Redesigning a minibinder against a bacterial PilZ domain-containing protein

The target is a bacterial PilZ domain-containing protein, or possibly one domain of it: MVETRNAPRVRTAMPAHIERAGKKITCMIRDISTSGAALQFFDGTDRIPASFDLIIPEHGLKLSCRVAWRAPFRMGVMFL

The starting design is a minibinder of 70 residues: SEEIEREERRVRRMAANVLARLFRLRKLLRSLGGGSEEARRIEREMRRLMREFESIMRILEAIKKKKKQQ

Predicted complex (target, then binder):
Amino acid sequence: MVETRNAPRVRTAMPAHIERAGKKITCMIRDISTSGAALQFFDGTDRIPASFDLIIPEHGLKLSCRVAWRAPFRMGVMFL
Amino acid sequence: SEEIEREERRVRRMAANVLARLFRLRKLLRSLGGGSEEARRIEREMRRLMREFESIMRILEAIKKKKKQQ
């Protein structure tokens, strides 16, 4: 097995959101790397789709994501 | 203070520029496929940008501490 070193995750505490059906679902990006992010939600994660766009308004970024793991108020995502 | 708020905005803008460039390079890297020398150069620049982003975020945390000490 060849292990490719992933970029380090940087703690960020950045506000972000997901737009779904004309509504915003607010979250906090706890850390981010070139390949993914860890997100903290204020509401439950069970109705968030497996793929979505993550919007980080402070940085003017919109990143396509796929859910890698899901916990009740947290999830890990991979950028597509 | 207005001076500290201005410093914070400047540092946030620096972080935004670095992160935007990083994800533009990521998009380019994915369009090239892996294994080429150009892809390896882009990967190295992305690692450099990520370290720069980390450094900027540390500065931002220091500014936030100053704001709380006022």

The site on the target combines several kinds of surface. Its strands supply the hydrophobic side chains of M14, I32, L61, L63 and F79. Its loops supply a mixed polar and nonpolar stretch between T4 and T12, along with S33, T34 and the terminal L80, while E58 and H59 sit in a helical segment.

All structures and outcomes here are computed predictions that no measurement has verified. Each variant is built on the best design so far and compared with it, and replacements always refer to the binder.

1. The predicted binding call for R26A/M46V against the target is a loss. The replacements remove a long, charged side chain from binder helix 1 and shorten a hydrophobic one in helix 2. Neither the starting design nor this variant can be placed reliably on the target, so contacts cannot explain the difference. The starting design is kept.

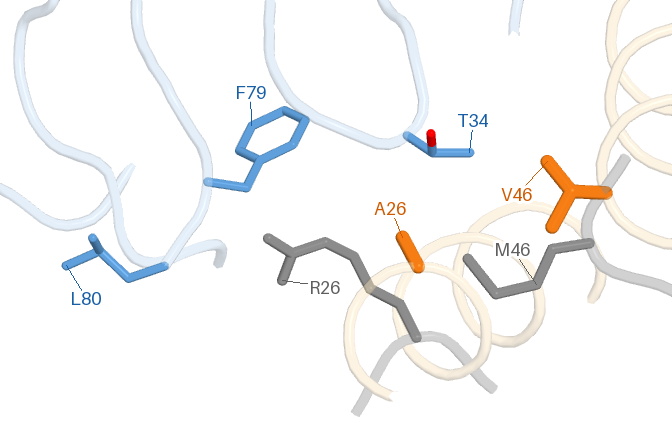
R26A/M46V near target T34, F79 and L80, with old side chains in gray, new ones in orange and target residues in blue. Only one of the repeated predictions is pictured each time, with dashes for its possible hydrogen bonds; the text follows the consensus of the predictions, so the two can differ.

2. A16S is a large gain for predicted binding. With alanine at this helix 1 position, the binder has no well-defined place on the target. With serine it has one, and S16 both rests against target H59 and forms a hydrogen bond to it. A hydroxyl adds little bulk but favors a particular geometry, which may help fix the helix in position. A16S is carried forward.

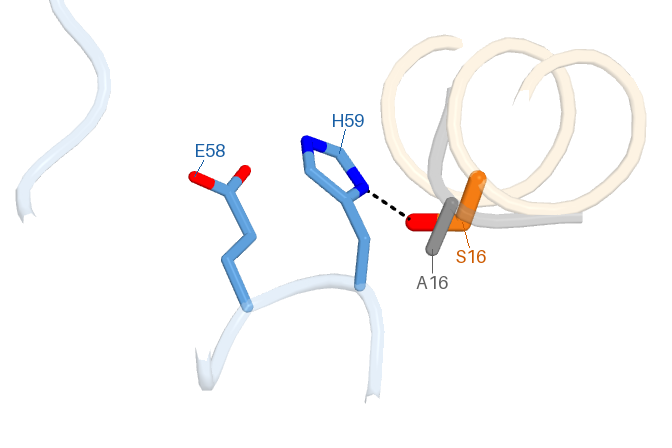
A16S beside target E58 and H59.

3. Let's talk about R26F/M50F. It is predicted to hurt binding badly. In the best design so far, binder R26 in helix 1 hydrogen-bonds to the backbone of target T34, F79 and L80 and lies against F79. Binder M50 in helix 2 nestles among target A7, P8, V10, I32, S33 and T34. With both replaced, the placement becomes uncertain. Phenylalanine cannot supply arginine's hydrogen bonds, and its rigid ring may not fit where methionine bends, so either change could be responsible. Both are dropped.

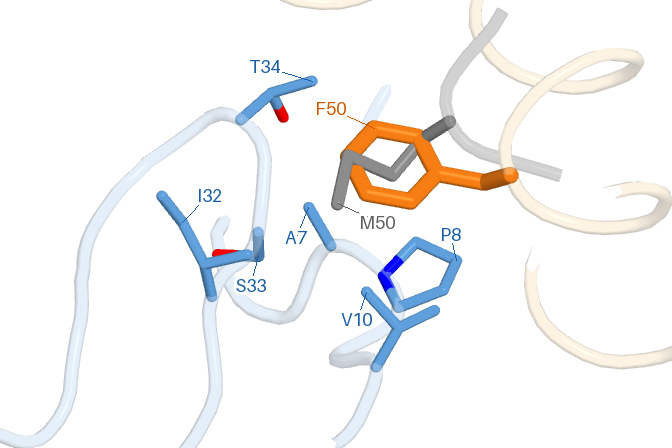
M50F among target A7, P8, V10, I32, S33 and T34.

4. Once R47M is introduced, the modelled interaction between this binder and the target weakens. Binder R47 in helix 2 touches target A7, and methionine keeps that contact while also reaching N6. The contacts therefore do not explain the loss, although a charged side chain may simply suit this position better. Touching more of the target is no guarantee of improvement, and R47 stays.

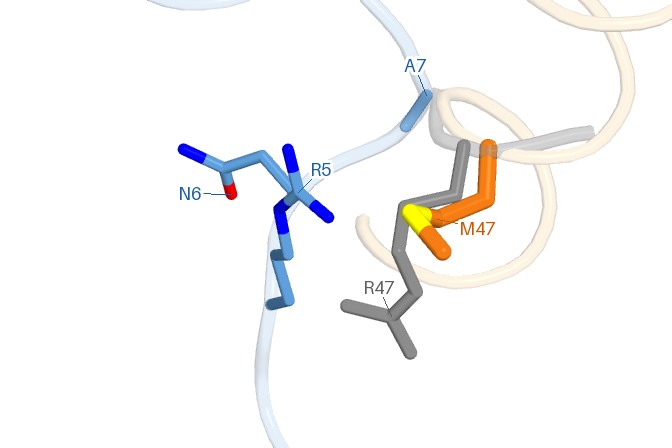
R47M beside target R5, N6 and A7.

5. The computed binding call for L19Q is a large loss. Binder L19 in helix 1 sits against target M14, H59 and L61, whereas the glutamine variant finds no dependable position. The likely reason is that a polar amide gives up favorable contact with water on entering this largely hydrophobic patch and gets little in return. L19 is retained.

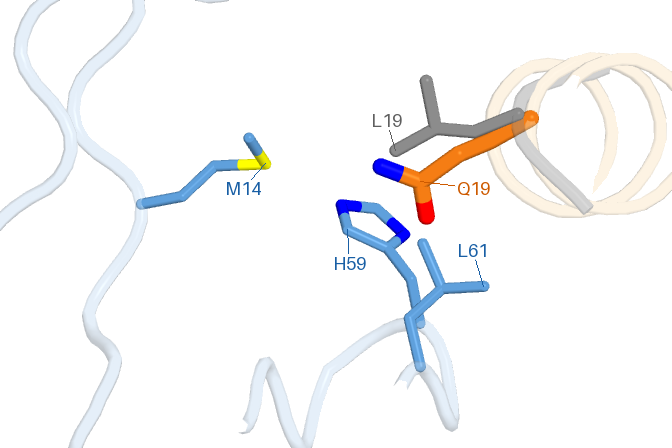
L19Q with target M14, H59 and L61, the variant laid onto the earlier design's pose.

6. R12H is a large loss for predicted binding. Binder R12 in helix 1 forms a salt bridge with target E58, and with histidine the complex is no longer well defined. Histidine is shorter and mostly uncharged at neutral pH, so it probably lacks both the reach and the charge to pair with the glutamate. R12 stays.

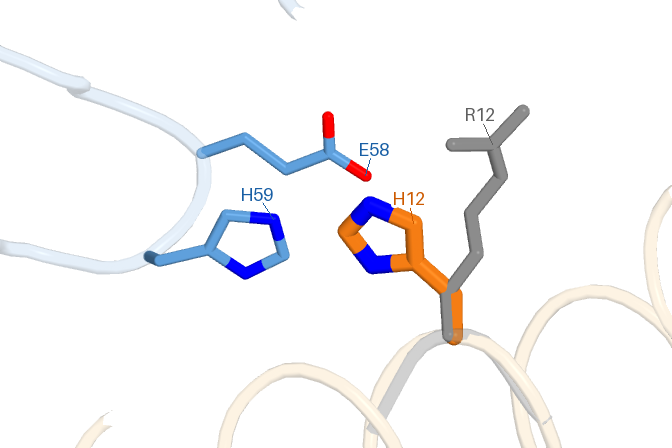
R12H with target E58 and H59, the variant superimposed on the earlier design's pose.

7. Let's talk about L22I/F53H. It is expected to hurt binding severely. Beforehand, binder L22 in helix 1 contacts target T34, and binder F53 in helix 2 contacts target V10. Afterward, no reliable arrangement emerges. Isoleucine moves a branch closer to the backbone, while histidine offers the valine a smaller, more polar ring. The second change is chemically greater, but this variant cannot separate the two, and it is set aside.

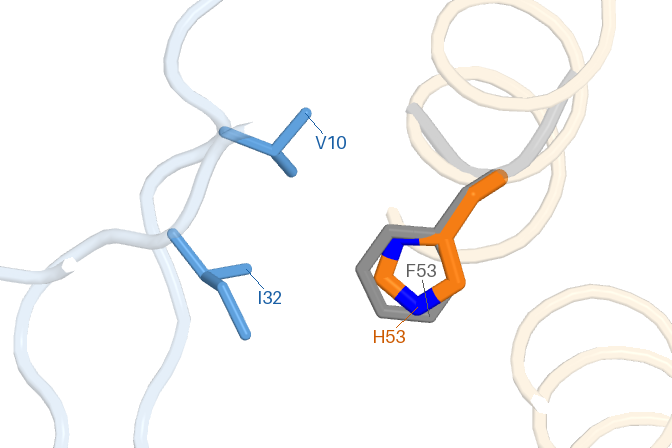
F53H with target V10 and I32, the variant laid onto the earlier design's pose.

8. Once R26I is introduced, the predicted interaction weakens sharply. The binder loses its defined placement along with the arginine that bonded to the backbone of target T34, F79 and L80. Because this replacement comes alone, it shows that position 26 matters in its own right. Isoleucine could in principle offer F79 a hydrophobic surface, so what is missing is probably arginine's length and its ability to donate hydrogen bonds. R26 is kept.

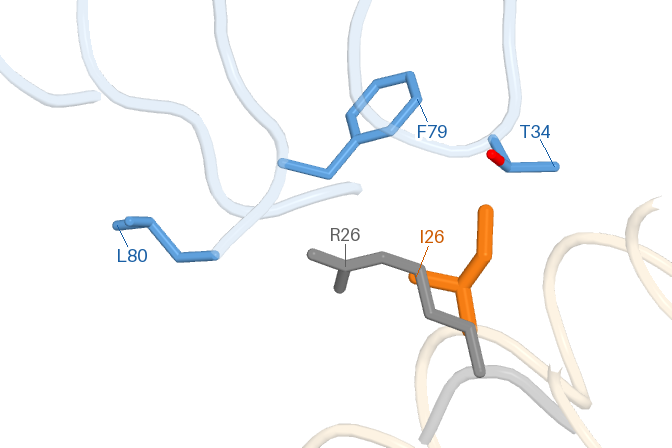
R26I near target T34, F79 and L80.

9. The modelled binding call for M50V/M57T is a loss. Both replacements shorten side chains in helix 2. Where binder M50 fitted among target A7, P8, V10, I32, S33 and T34, valine only grazes P8, V10 and T34. Where binder M57 lay against target V10, threonine just brushes V10 and R11. Elsewhere, binder S16 gains a hydrogen bond to the target E58 backbone and binder F23 meets target T34, while binder R30 leaves target L80. Thinner packing along helix 2 plausibly outweighs the additions, and neither replacement is kept.

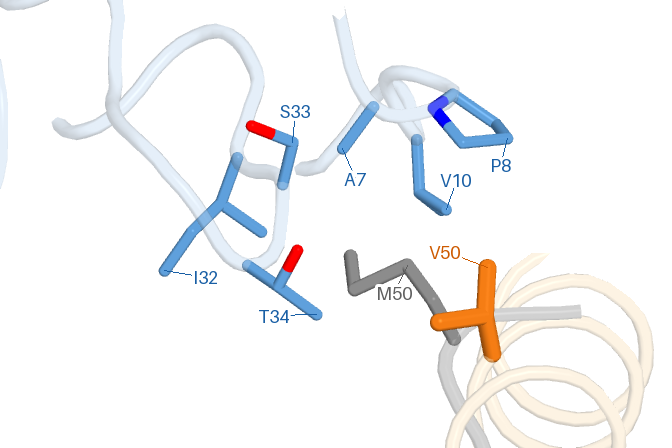
M50V among target A7, P8, V10, I32, S33 and T34.

10. R26L/M46F is a large loss for computed binding. Leucine cannot reproduce the hydrogen bonds from binder R26 to the target backbone, and phenylalanine puts a bulky ring where binder M46 touched target T34. The variant has no trustworthy placement. Since R26I alone was so damaging, losing the arginine could be explanation enough, and the effect of M46F remains unknown. The best design so far still carries only A16S.

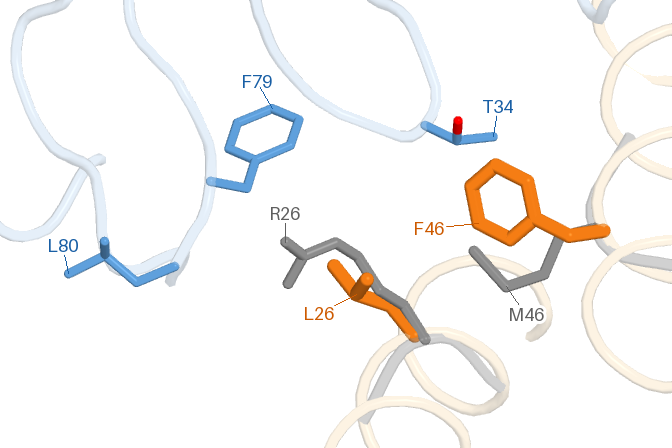
R26L/M46F with target T34, F79 and L80, the variant superimposed on the earlier design's pose.

11. Let's talk about E54N/M57Q. It is predicted to help binding to the target. In helix 2, binder E54 touched target P8 and V10, and asparagine keeps only V10. Glutamine at 57 preserves methionine's contact with V10 and also reaches target T12, forming a hydrogen bond there. Nearby, binder F53 gains contact with target M14 and binder R58 bonds to the target R11 backbone, although binder M50 loses target P8. An amide seems well suited to this partly polar loop, but removing the charge at 54 may also contribute. Both replacements are carried forward.

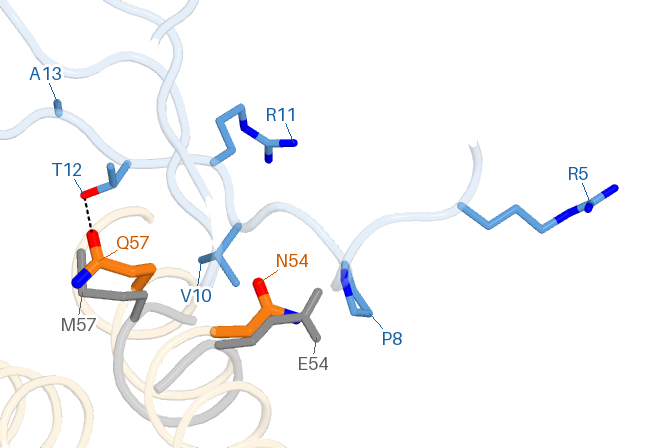
E54N/M57Q alongside target R5, P8, V10, R11, T12 and A13.

12. Once N17G/L22I is introduced, the computed interaction strengthens. Position 17 in helix 1 makes no lasting contact with the target as either asparagine or glycine, and isoleucine at 22 only skims target T34, where leucine sat more closely. These contacts do not account for the gain. The result does show that I22 can be tolerated, which hints that F53H was the greater problem in variant 7, though the surrounding sequence differs. Both replacements join the best design so far.

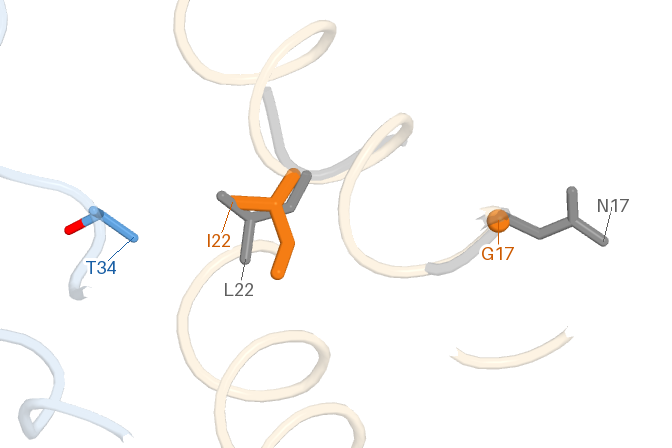
N17G/L22I shown with target T34.

13. The predicted binding call for E61D is essentially no change. Binder E61 in helix 2 forms a salt bridge with target R11, and aspartate does the same. The flexible arginine can presumably accommodate the shorter acid in this setting. With no clear advantage to the replacement, E61 stays.

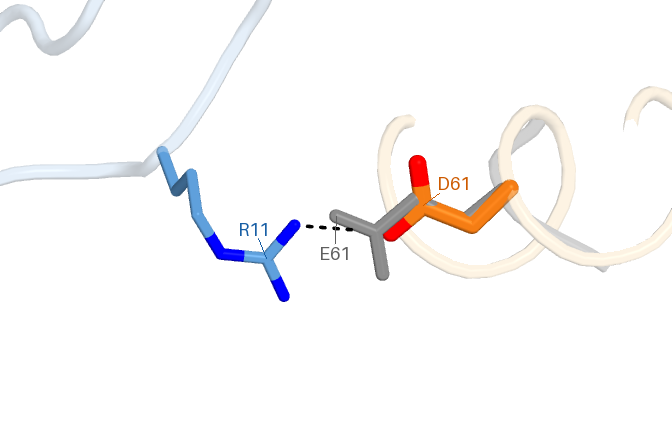
E61D beside target R11.

14. S16V/R26L is a large loss for modelled binding. The binder sits differently on the target. Valine at 16 touches target M14 and H59 but lacks serine's hydrogen bond to H59, and leucine at 26 makes no consistent contact where arginine held target T34, F79 and L80. Losing polar anchors at both positions may let helix 1 shift, although the share due to S16V cannot be isolated. The variant is discarded.

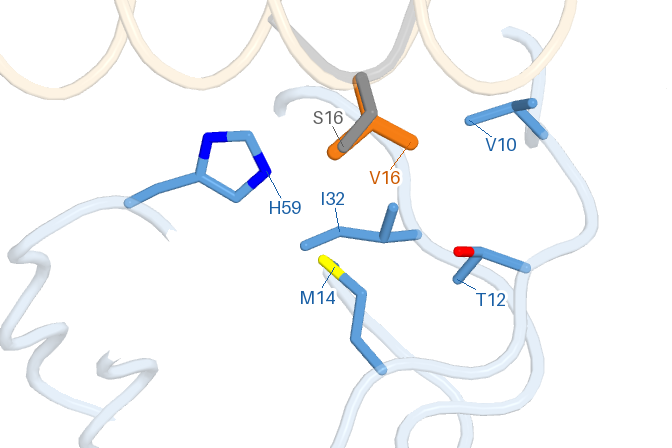
S16V with target V10, T12, M14, I32 and H59, the old binder laid onto the new pose.

15. Let's talk about A20Q/I22M. It is expected to help binding. Both positions in helix 1 previously made only glancing contact, A20 with target H59 and L61, and I22 with target T34. Glutamine now hydrogen-bonds to the H59 backbone, methionine settles against T34, and binder R30 gains contact with target L80. Longer, flexible side chains appear to close gaps here, though either replacement could supply most of the benefit. Both are carried forward.

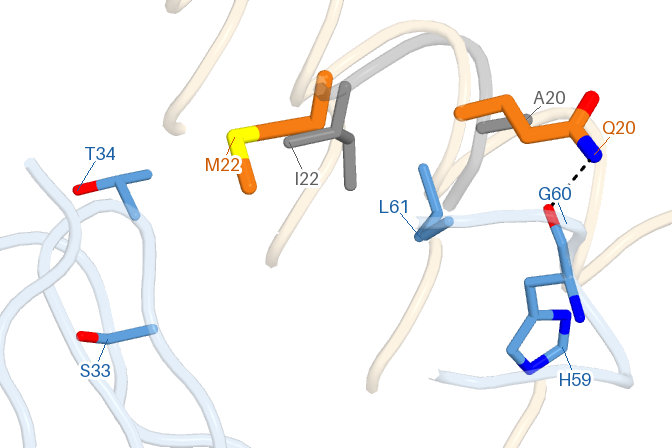
A20Q/I22M with target S33, T34, H59, G60 and L61.

16. Once N54F/E61D is introduced, the predicted interaction weakens. In helix 2, phenylalanine at 54 touches target V10 as asparagine did, but aspartate at 61 fails to keep the salt bridge with target R11. Binder F53 also loses its packing against target M14, as does binder Q57 against target V10 and T12. Since E61D alone was about neutral in an earlier design, the bulky ring may be displacing this part of the helix, or the two changes may be harmful together. Neither is kept.

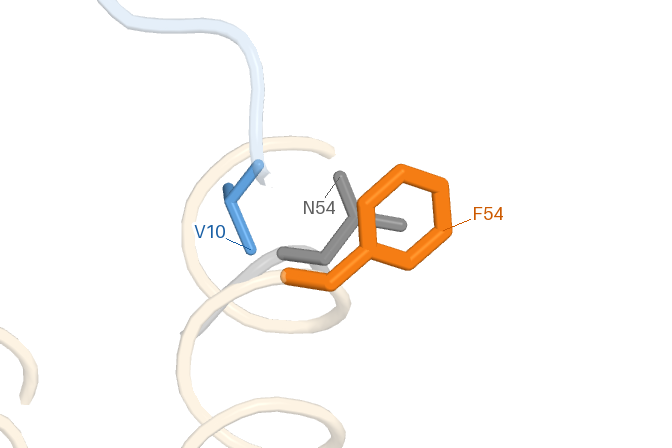
N54F beside target V10.

The best design overall is variant 15, which carries A16S/N17G/A20Q/L22M/E54N/M57Q relative to the start. It has a confidently modelled interface and is predicted to bind far better than the starting design.

Its sequence is: SEEIEREERRVRRMASGVLQRMFRLRKLLRSLGGGSEEARRIEREMRRLMREFNSIQRILEAIKKKKKQQ

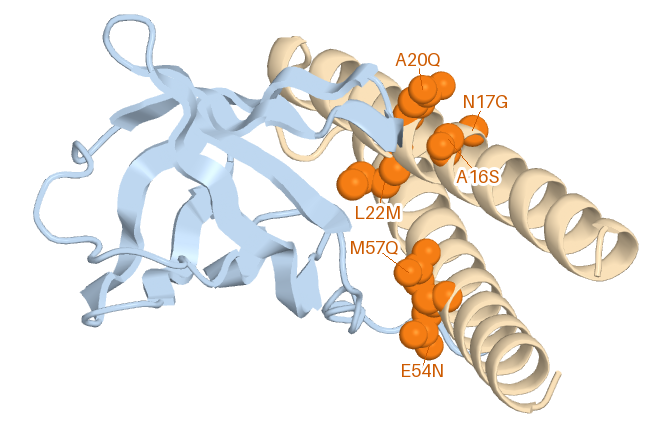
The whole final complex, with the target in pale blue, the binder in pale orange and the side chains that differ from the start as orange spheres.

On binder helix 1, the predictions favor a hydrophobic center flanked by polar anchors. L19 covers target M14, H59 and L61, and F23 lies against target I32, L61, L63 and F79, although position 23 was never varied. On one side, R12 pairs with target E58 and the small hydroxyl side chain of S16 bonds to target H59. On the other, R26 reaches the backbone of target T34, F79 and L80. Positions 12, 16, 19 and 26 have the clearest support, because a single replacement at each had a large effect. Q20 and M22 are favored as a pair, while G17 has no evident role at the interface.

On helix 2, the predictions favor a flexible hydrophobic methionine at 50, among target P8, V10, I32 and S33, and a nonpolar ring at 53, against target V10 and M14. They also favor amides at 54 and 57, with Q57 bonding to target T12. These preferences rest on paired replacements and are less certain. Arginine is preferred to methionine at 47, and an acid at 61 complements target R11.

The predictions argue against hydrophobic substitutes for binder R26, a polar side chain at 19 and a short, largely neutral one at 12. More tentatively, they disfavor a ring or a short branched side chain at 50, a polar ring at 53 and added bulk at 54. They favor keeping nonpolar side chains over the target's hydrophobic patch and meeting the surrounding backbone and charged groups with polar partners that can reach them.